The target is a DUF4283 domain-containing protein from Chenopodium quinoa.

Target sequence: MVFKQTPMWVRLLDVPLKKRSLEVMYDVGEFLGGFIEADESDPLGWRDSLRIKILVDINKPLRRGLFLAMGKNQSRWVDINYERLADF

Starting minibinder sequence: ERVFRFRVEDEEEGMALLQRYVERMEENPGMPVIVRIETADGSRFFFRQDADGEEIVFFLPALQ

Predicted structure:
């Protein structure tokens, strides 16, 4: 076993509508381990979530979410759902 | 762009440092900046202010 990081698609739930942008997706991806790409088929997450591909360190506990704040009293928890692990 | 990176001991210190930078940057809207803070107990903070003065903060609690 040689790989410590693996590409994964993840979904970010409950990102505020006004923060659903490529810039925010990039920032979140870098914050979580490394941004690879965003799913352009539903770029604003109109259905339910933003979908991004990131690098995940499989030797550490997976983050189930993050707190996002945009000013006074506008903090919220954003769930992170991991779609699948890459095969090795 | 300006990127500031800090490593501090714990979440409380990280939060205090982040709040200091958020307040300073609110006095300087339109200055693009990124602040990243990592703590020894595993928490992480991210702050960005863009040229339009829009801000975003991410926070990850220490691992359980």

All structures and binding outcomes here are computed predictions, not measurements.

## Mutant 1: Ile56

Does the binder gain or lose affinity with valine in place of Ile56?

It loses predicted affinity, so the starting design remains the parent. Ile56, on strand 4, rests against target Lys19, Val24 and Leu68. Valine is one carbon smaller and may not reach them, though the mutant has no reliable modelled placement.

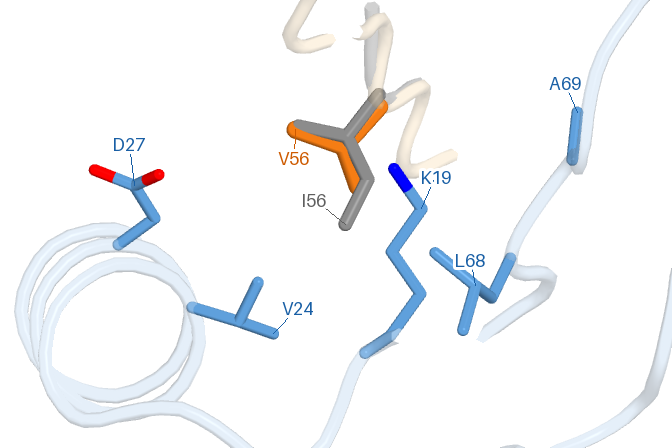
Valine (orange) in place of Ile56 (gray), with target residues including Lys19, Val24 and Leu68 in blue. The close-ups each come from a single predicted structure, whose polar contacts are dashed; some don't hold up in repeat predictions, and the text doesn't count them.

## Mutant 2: Ile56

Does tryptophan in place of Ile56 improve or spoil binding?

It spoils predicted binding badly and is dropped. No convincing complex emerges. The double ring is probably too bulky for the space beside target Val24 and Leu68.

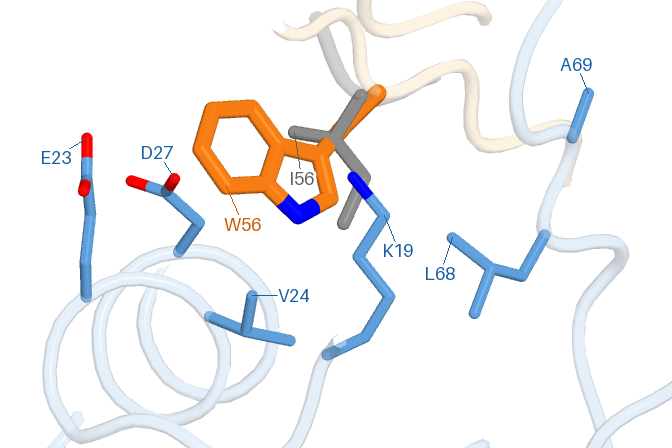
Tryptophan in place of Ile56, with target Lys19, Val24 and Leu68.

## Mutant 3: Phe58

Is tyrosine in place of Phe58 bad news for binding?

Yes, predicted binding falls sharply, and the parent stays. Phe58, on strand 4, lies among target Asp27, Val28, Phe31 and Leu68. Burying a hydroxyl in this mostly oily patch may be costly, but the mutant's placement is uncertain.

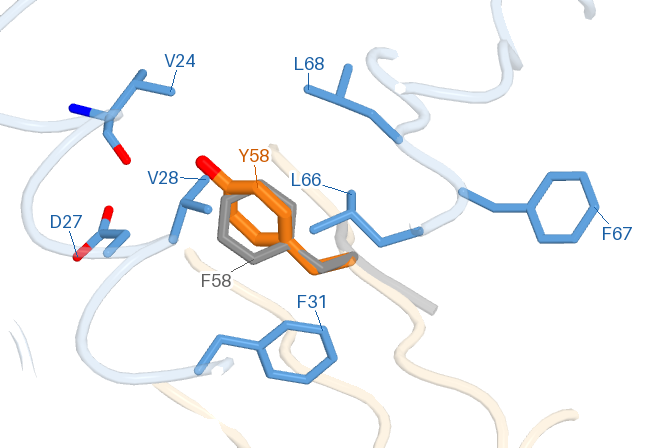
Tyrosine in place of Phe58, overlaid on the parent's pose, with target Val28, Phe31 and Leu68.

## Mutant 4: Leu60

In which direction does alanine in place of Leu60 push binding?

Upward, by prediction, and this mutant becomes the parent. On strand 4, alanine keeps leucine's contacts with target Phe31 and Arg63 but gives up Leu66. Binder Phe58 now reaches that leucine, and binder Arg44 meets target Arg63. The smaller side chain may let its neighbours settle closer.

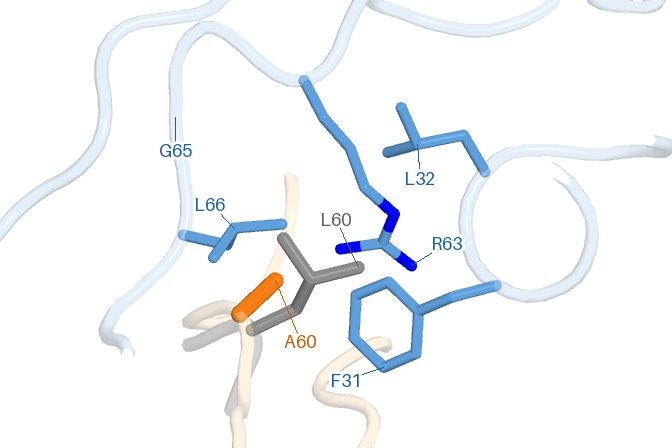
Alanine in place of Leu60, with target Phe31, Arg63 and Leu66.

## Mutant 5: Phe46, Val57, Leu63

Would arginine in place of Phe46, tryptophan in place of Val57 and valine in place of Leu63 be preferred over the parent?

No, the parent is predicted to bind far better and stays. Its Phe46 touches target Asp27 and Phe31, its Val57 pairs backbones with target Ala69, and its Leu63 meets target Pro61 and Arg63. Lost nonpolar packing could explain the fall, but the mutant cannot be placed reliably and no change is isolated.

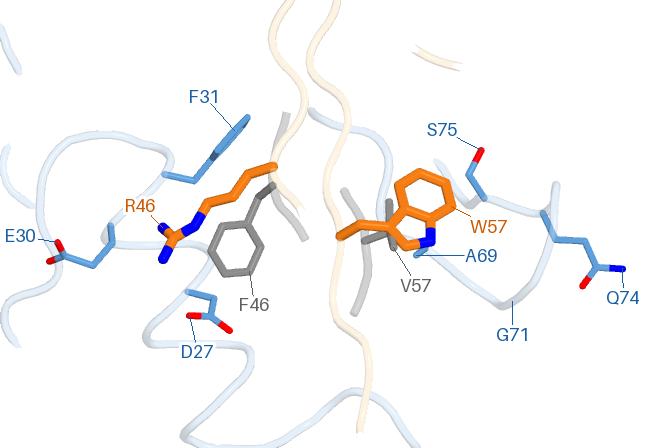
Tryptophan in place of Val57 and arginine in place of Phe46, with target Asp27, Phe31 and Ala69.

## Mutant 6: Asp10, Arg44, Phe59

Asparagine in place of Asp10, with lysine in place of both Arg44 and Phe59: good idea or bad?

Bad idea; predicted binding drops, and the parent stays. Loop position 10 has no steady target contact, and both lysines keep their predecessors' contacts. However, binder Ile56 loses target Leu68, and binder Pro61 loses target Phe67. Lysine at 59 may suit that phenylalanine less well than a ring does.

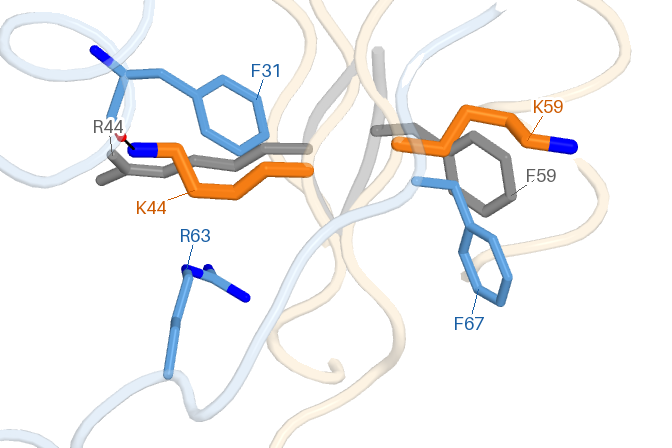
Lysines in place of Arg44 and Phe59, with target Phe31, Arg63 and Phe67.

## Mutant 7: Glu23, Glu55, Phe59

Is affinity gained or lost with arginine in place of binder Glu23, threonine in place of Glu55 and tyrosine in place of Phe59?

The predicted gain is large, and all three enter the parent. Position 55 trades a backbone hydrogen bond to target Lys19 for a bond to the backbone of target Gly71, while binder Ile56 picks up that lysine. Tyr59 retains backbone pairing and packing with target Phe67, and helical Arg23 has no steady contact. Binder Arg44 and Val57 lose packing against target Arg63 and Ala69, respectively. The new bond may anchor strand 4, but no single change can claim the gain.

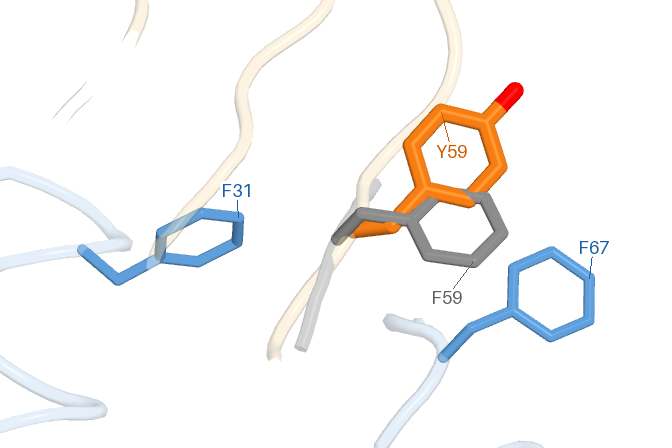
Tyrosine in place of Phe59, with target Phe31 and Phe67.

## Mutant 8: Tyr21

Does glutamine in place of Tyr21 tend to improve or spoil binding?

It seems to do neither in the prediction and is not kept. Neither residue steadily touches the target from this helix position, which probably explains the tie. Binder Arg44 regains packing with target Arg63, without evident benefit.

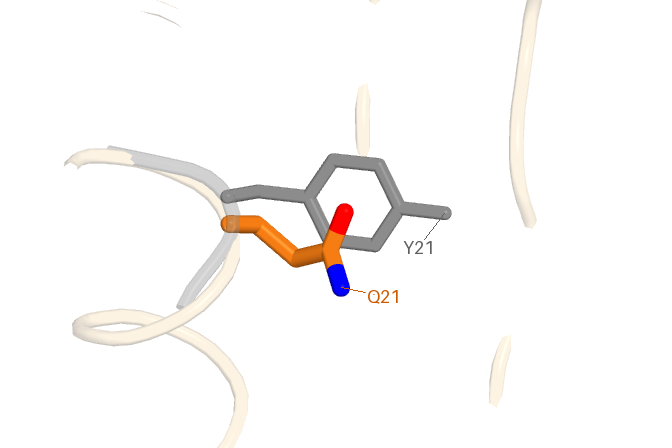
Glutamine in place of Tyr21, with no target residue near enough to draw.

## Mutant 9: Glu54

Is methionine in place of Glu54 bad news?

Yes, predicted binding is far weaker, so Glu54 stays. This strand 4 glutamate only grazes target Lys19, and methionine makes no lasting contact. Lost charge attraction may contribute, but the contacts do not explain so large a fall.

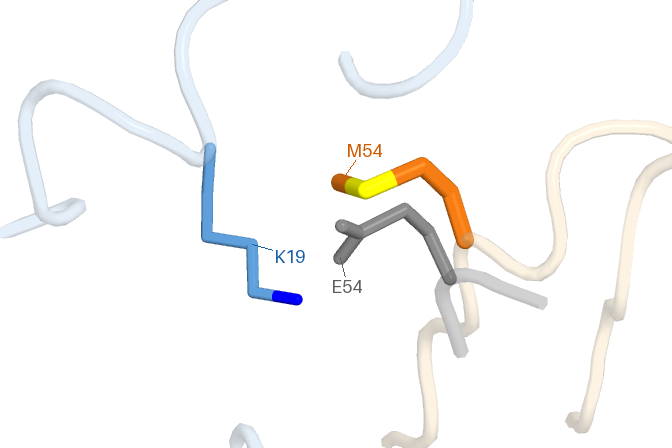
Methionine in place of Glu54, with target Lys19.

## Mutant 10: Asp50, Thr55, Ala60

Which way does binding move with threonine in place of Asp50, alanine in place of Thr55 and leucine in place of Ala60?

Steeply downward, by prediction, and the parent stays. No dependable complex forms in the model. Removing Asp50's charge near target Glu23 should ease repulsion, but Ala55 may forfeit the bond to target Gly71, and Leu60 reverses an earlier favorable change.

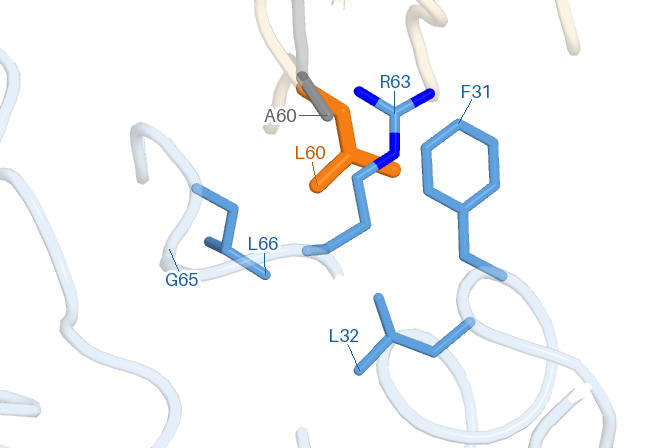
Leucine in place of Ala60, with target Phe31, Arg63 and Leu66.

## Mutant 11: Arg44, Phe45, Phe46, Arg48

Would serine in place of Arg44, leucine in place of both Phe45 and Phe46, and methionine in place of Arg48 beat the parent?

No, the parent keeps a large predicted advantage. Along its strand 3, Arg44 hydrogen-bonds to the backbone of target Phe31, which Phe46 presses against and Phe45 skims. Its Arg48 forms salt bridges with target Glu23 and Asp27. The mutant, whose placement is uncertain, plausibly loses both polar and aromatic support.

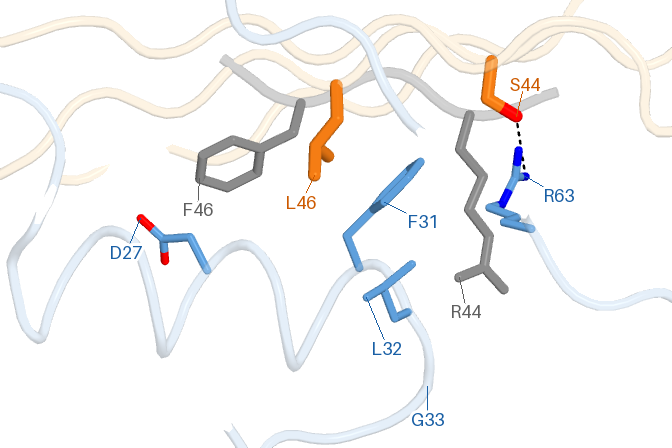
Serine in place of Arg44 and leucine in place of Phe46, with target Asp27, Phe31 and Arg63.

## Mutant 12: Arg44, Val57, Phe58

Lysine in place of Arg44, isoleucine in place of Val57 and leucine in place of Phe58: good idea or bad?

Neither, really; predicted binding holds steady, and the parent stays. Lys44 and Ile57 preserve the hydrogen bonds to target Phe31 and Ala69. Leu58 loses target Leu66 but still meets Asp27, Val28, Phe31 and Leu68, suggesting that this patch does not require a ring.

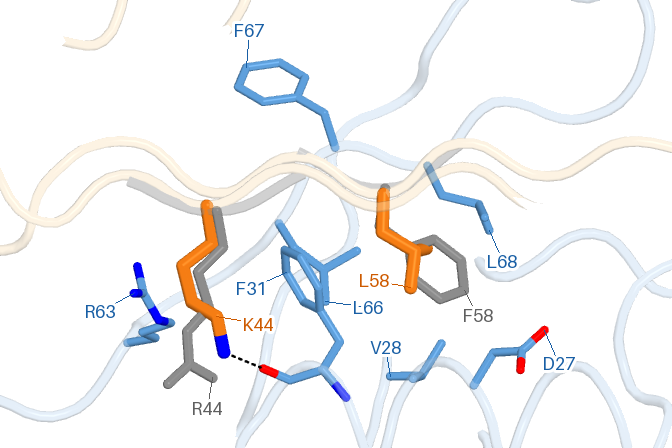
Leucine in place of Phe58 and lysine in place of Arg44, with target Val28, Phe31, Arg63 and Leu68.

## Mutant 13: Arg36, Phe46, Arg48, Pro61

Does affinity rise or fall with glutamine in place of Arg36, methionine in place of Phe46, phenylalanine in place of Arg48 and alanine in place of binder Pro61?

Predicted affinity falls heavily, and none is kept. Arg36, on strand 2, only brushes target Glu30 and Phe31. Likelier costs are Arg48's salt bridges, Phe46's ring against target Phe31 and Pro61's packing with target Phe67, though there is no trustworthy mutant structure to check.

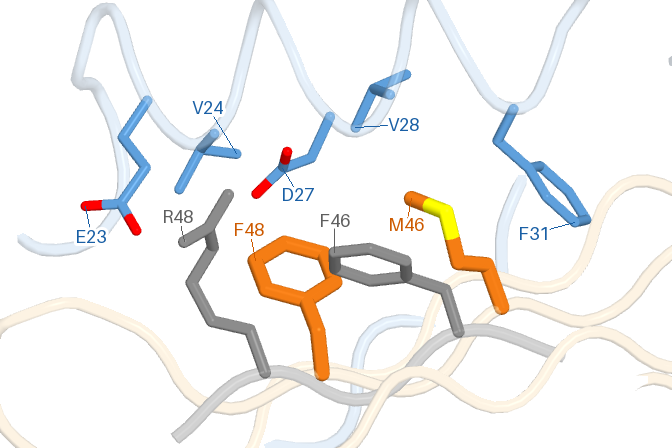
Methionine in place of Phe46 and phenylalanine in place of Arg48, with target Glu23, Asp27 and Phe31.

## Mutant 14: Phe45, Ile56, Phe58, Pro61

Is binding improved or spoiled by isoleucine in place of both Phe45 and binder Pro61, valine in place of Ile56 and histidine in place of Phe58?

Predicted binding is badly spoiled, and the parent stays. The mutant's placement is unresolved. Valine at 56 is already unfavorable alone in the starting design, and histidine, like tyrosine, may be too polar beside target Val28, Phe31 and Leu68.

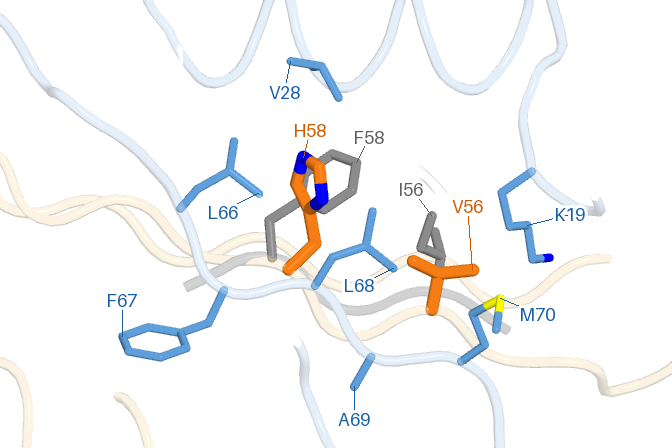
Histidine in place of Phe58 and valine in place of Ile56, overlaid on the parent's pose, with target Lys19, Val28 and Leu68.

## Mutant 15: Ile56

Is valine in place of Ile56 bad news for the current parent?

Yes, predicted binding weakens, so isoleucine stays. Where Ile56 nestles against target Lys19, Val24 and Leu68, valine merely grazes Asp27 and Leu68. Binder Thr55 also loses its bond to target Gly71, suggesting that the shorter side chain loosens this stretch of strand.

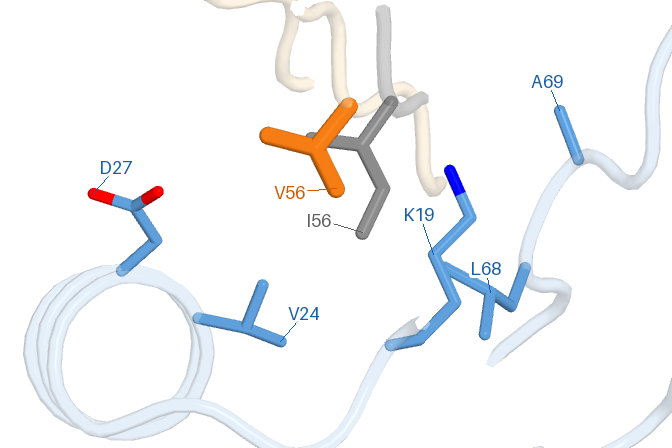
Valine in place of Ile56, with target Lys19, Val24, Asp27 and Leu68.

## Mutant 16: Arg44, Asp50, Phe58, Ala62

Where does binding go with lysine in place of Arg44, phenylalanine in place of Asp50, leucine in place of Phe58 and proline in place of Ala62?

Upward, by prediction, and all four are kept. Phe50 lies against target Glu23, replacing a like-charge encounter, although binder Arg48 loses its salt bridge there. Lys44 still bonds to target Phe31, and Leu58 holds target Val28, Phe31 and Leu68. Pro62 has no steady contact, but neighbouring Pro61 gains target Trp77. Since Lys44 and Leu58 also appear in a neutral mutant, Phe50 or a loop stiffened by Pro62 may matter more, though neither is tested alone.

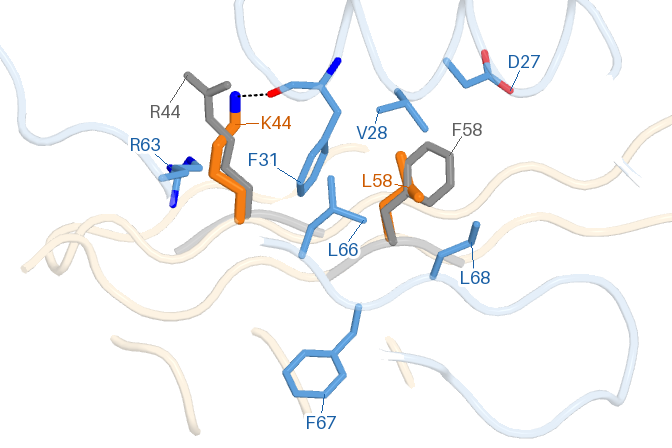
Leucine in place of Phe58 and lysine in place of Arg44, with target Val28, Phe31, Arg63 and Leu68.

## What the predictions favor

Mutant 16 is the best design, with a confidently modelled interface and far better predicted binding than the start. It carries Arg23, Lys44, Phe50, Thr55, Leu58, Tyr59, Ala60 and Pro62.

Final sequence: ERVFRFRVEDEEEGMALLQRYVRRMEENPGMPVIVRIETADGSKFFFRQFADGETIVLYAPPLQ

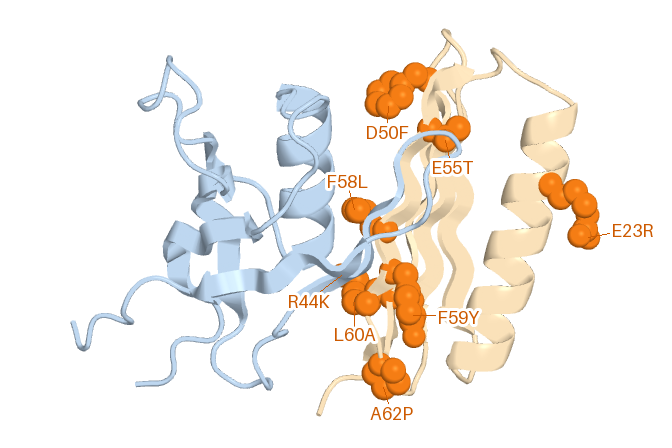
The final complex, with the target pale blue, the binder pale orange and changed side chains as orange spheres.

The predictions favor a binder whose strand 4 pairs backbones with target Gly71, Ala69 and Phe67 through positions 55, 57 and 59. Along it, they prefer glutamate at 54, which ends up salt-bridged to target Lys19, isoleucine at 56, phenylalanine or leucine at 58, and a small alanine at 60. Threonine at 55 and an aromatic ring at 59 have support only from combined changes.

On strand 3, also judging from combined changes, they favor lysine or arginine at 44 and phenylalanine at 46 against target Phe31, arginine at 48 facing target Asp27, and perhaps phenylalanine at 50 beside target Glu23. They argue against shrinking or greatly enlarging position 56, adding polar groups at 58, or stripping strand 3 of its aromatic and positive side chains.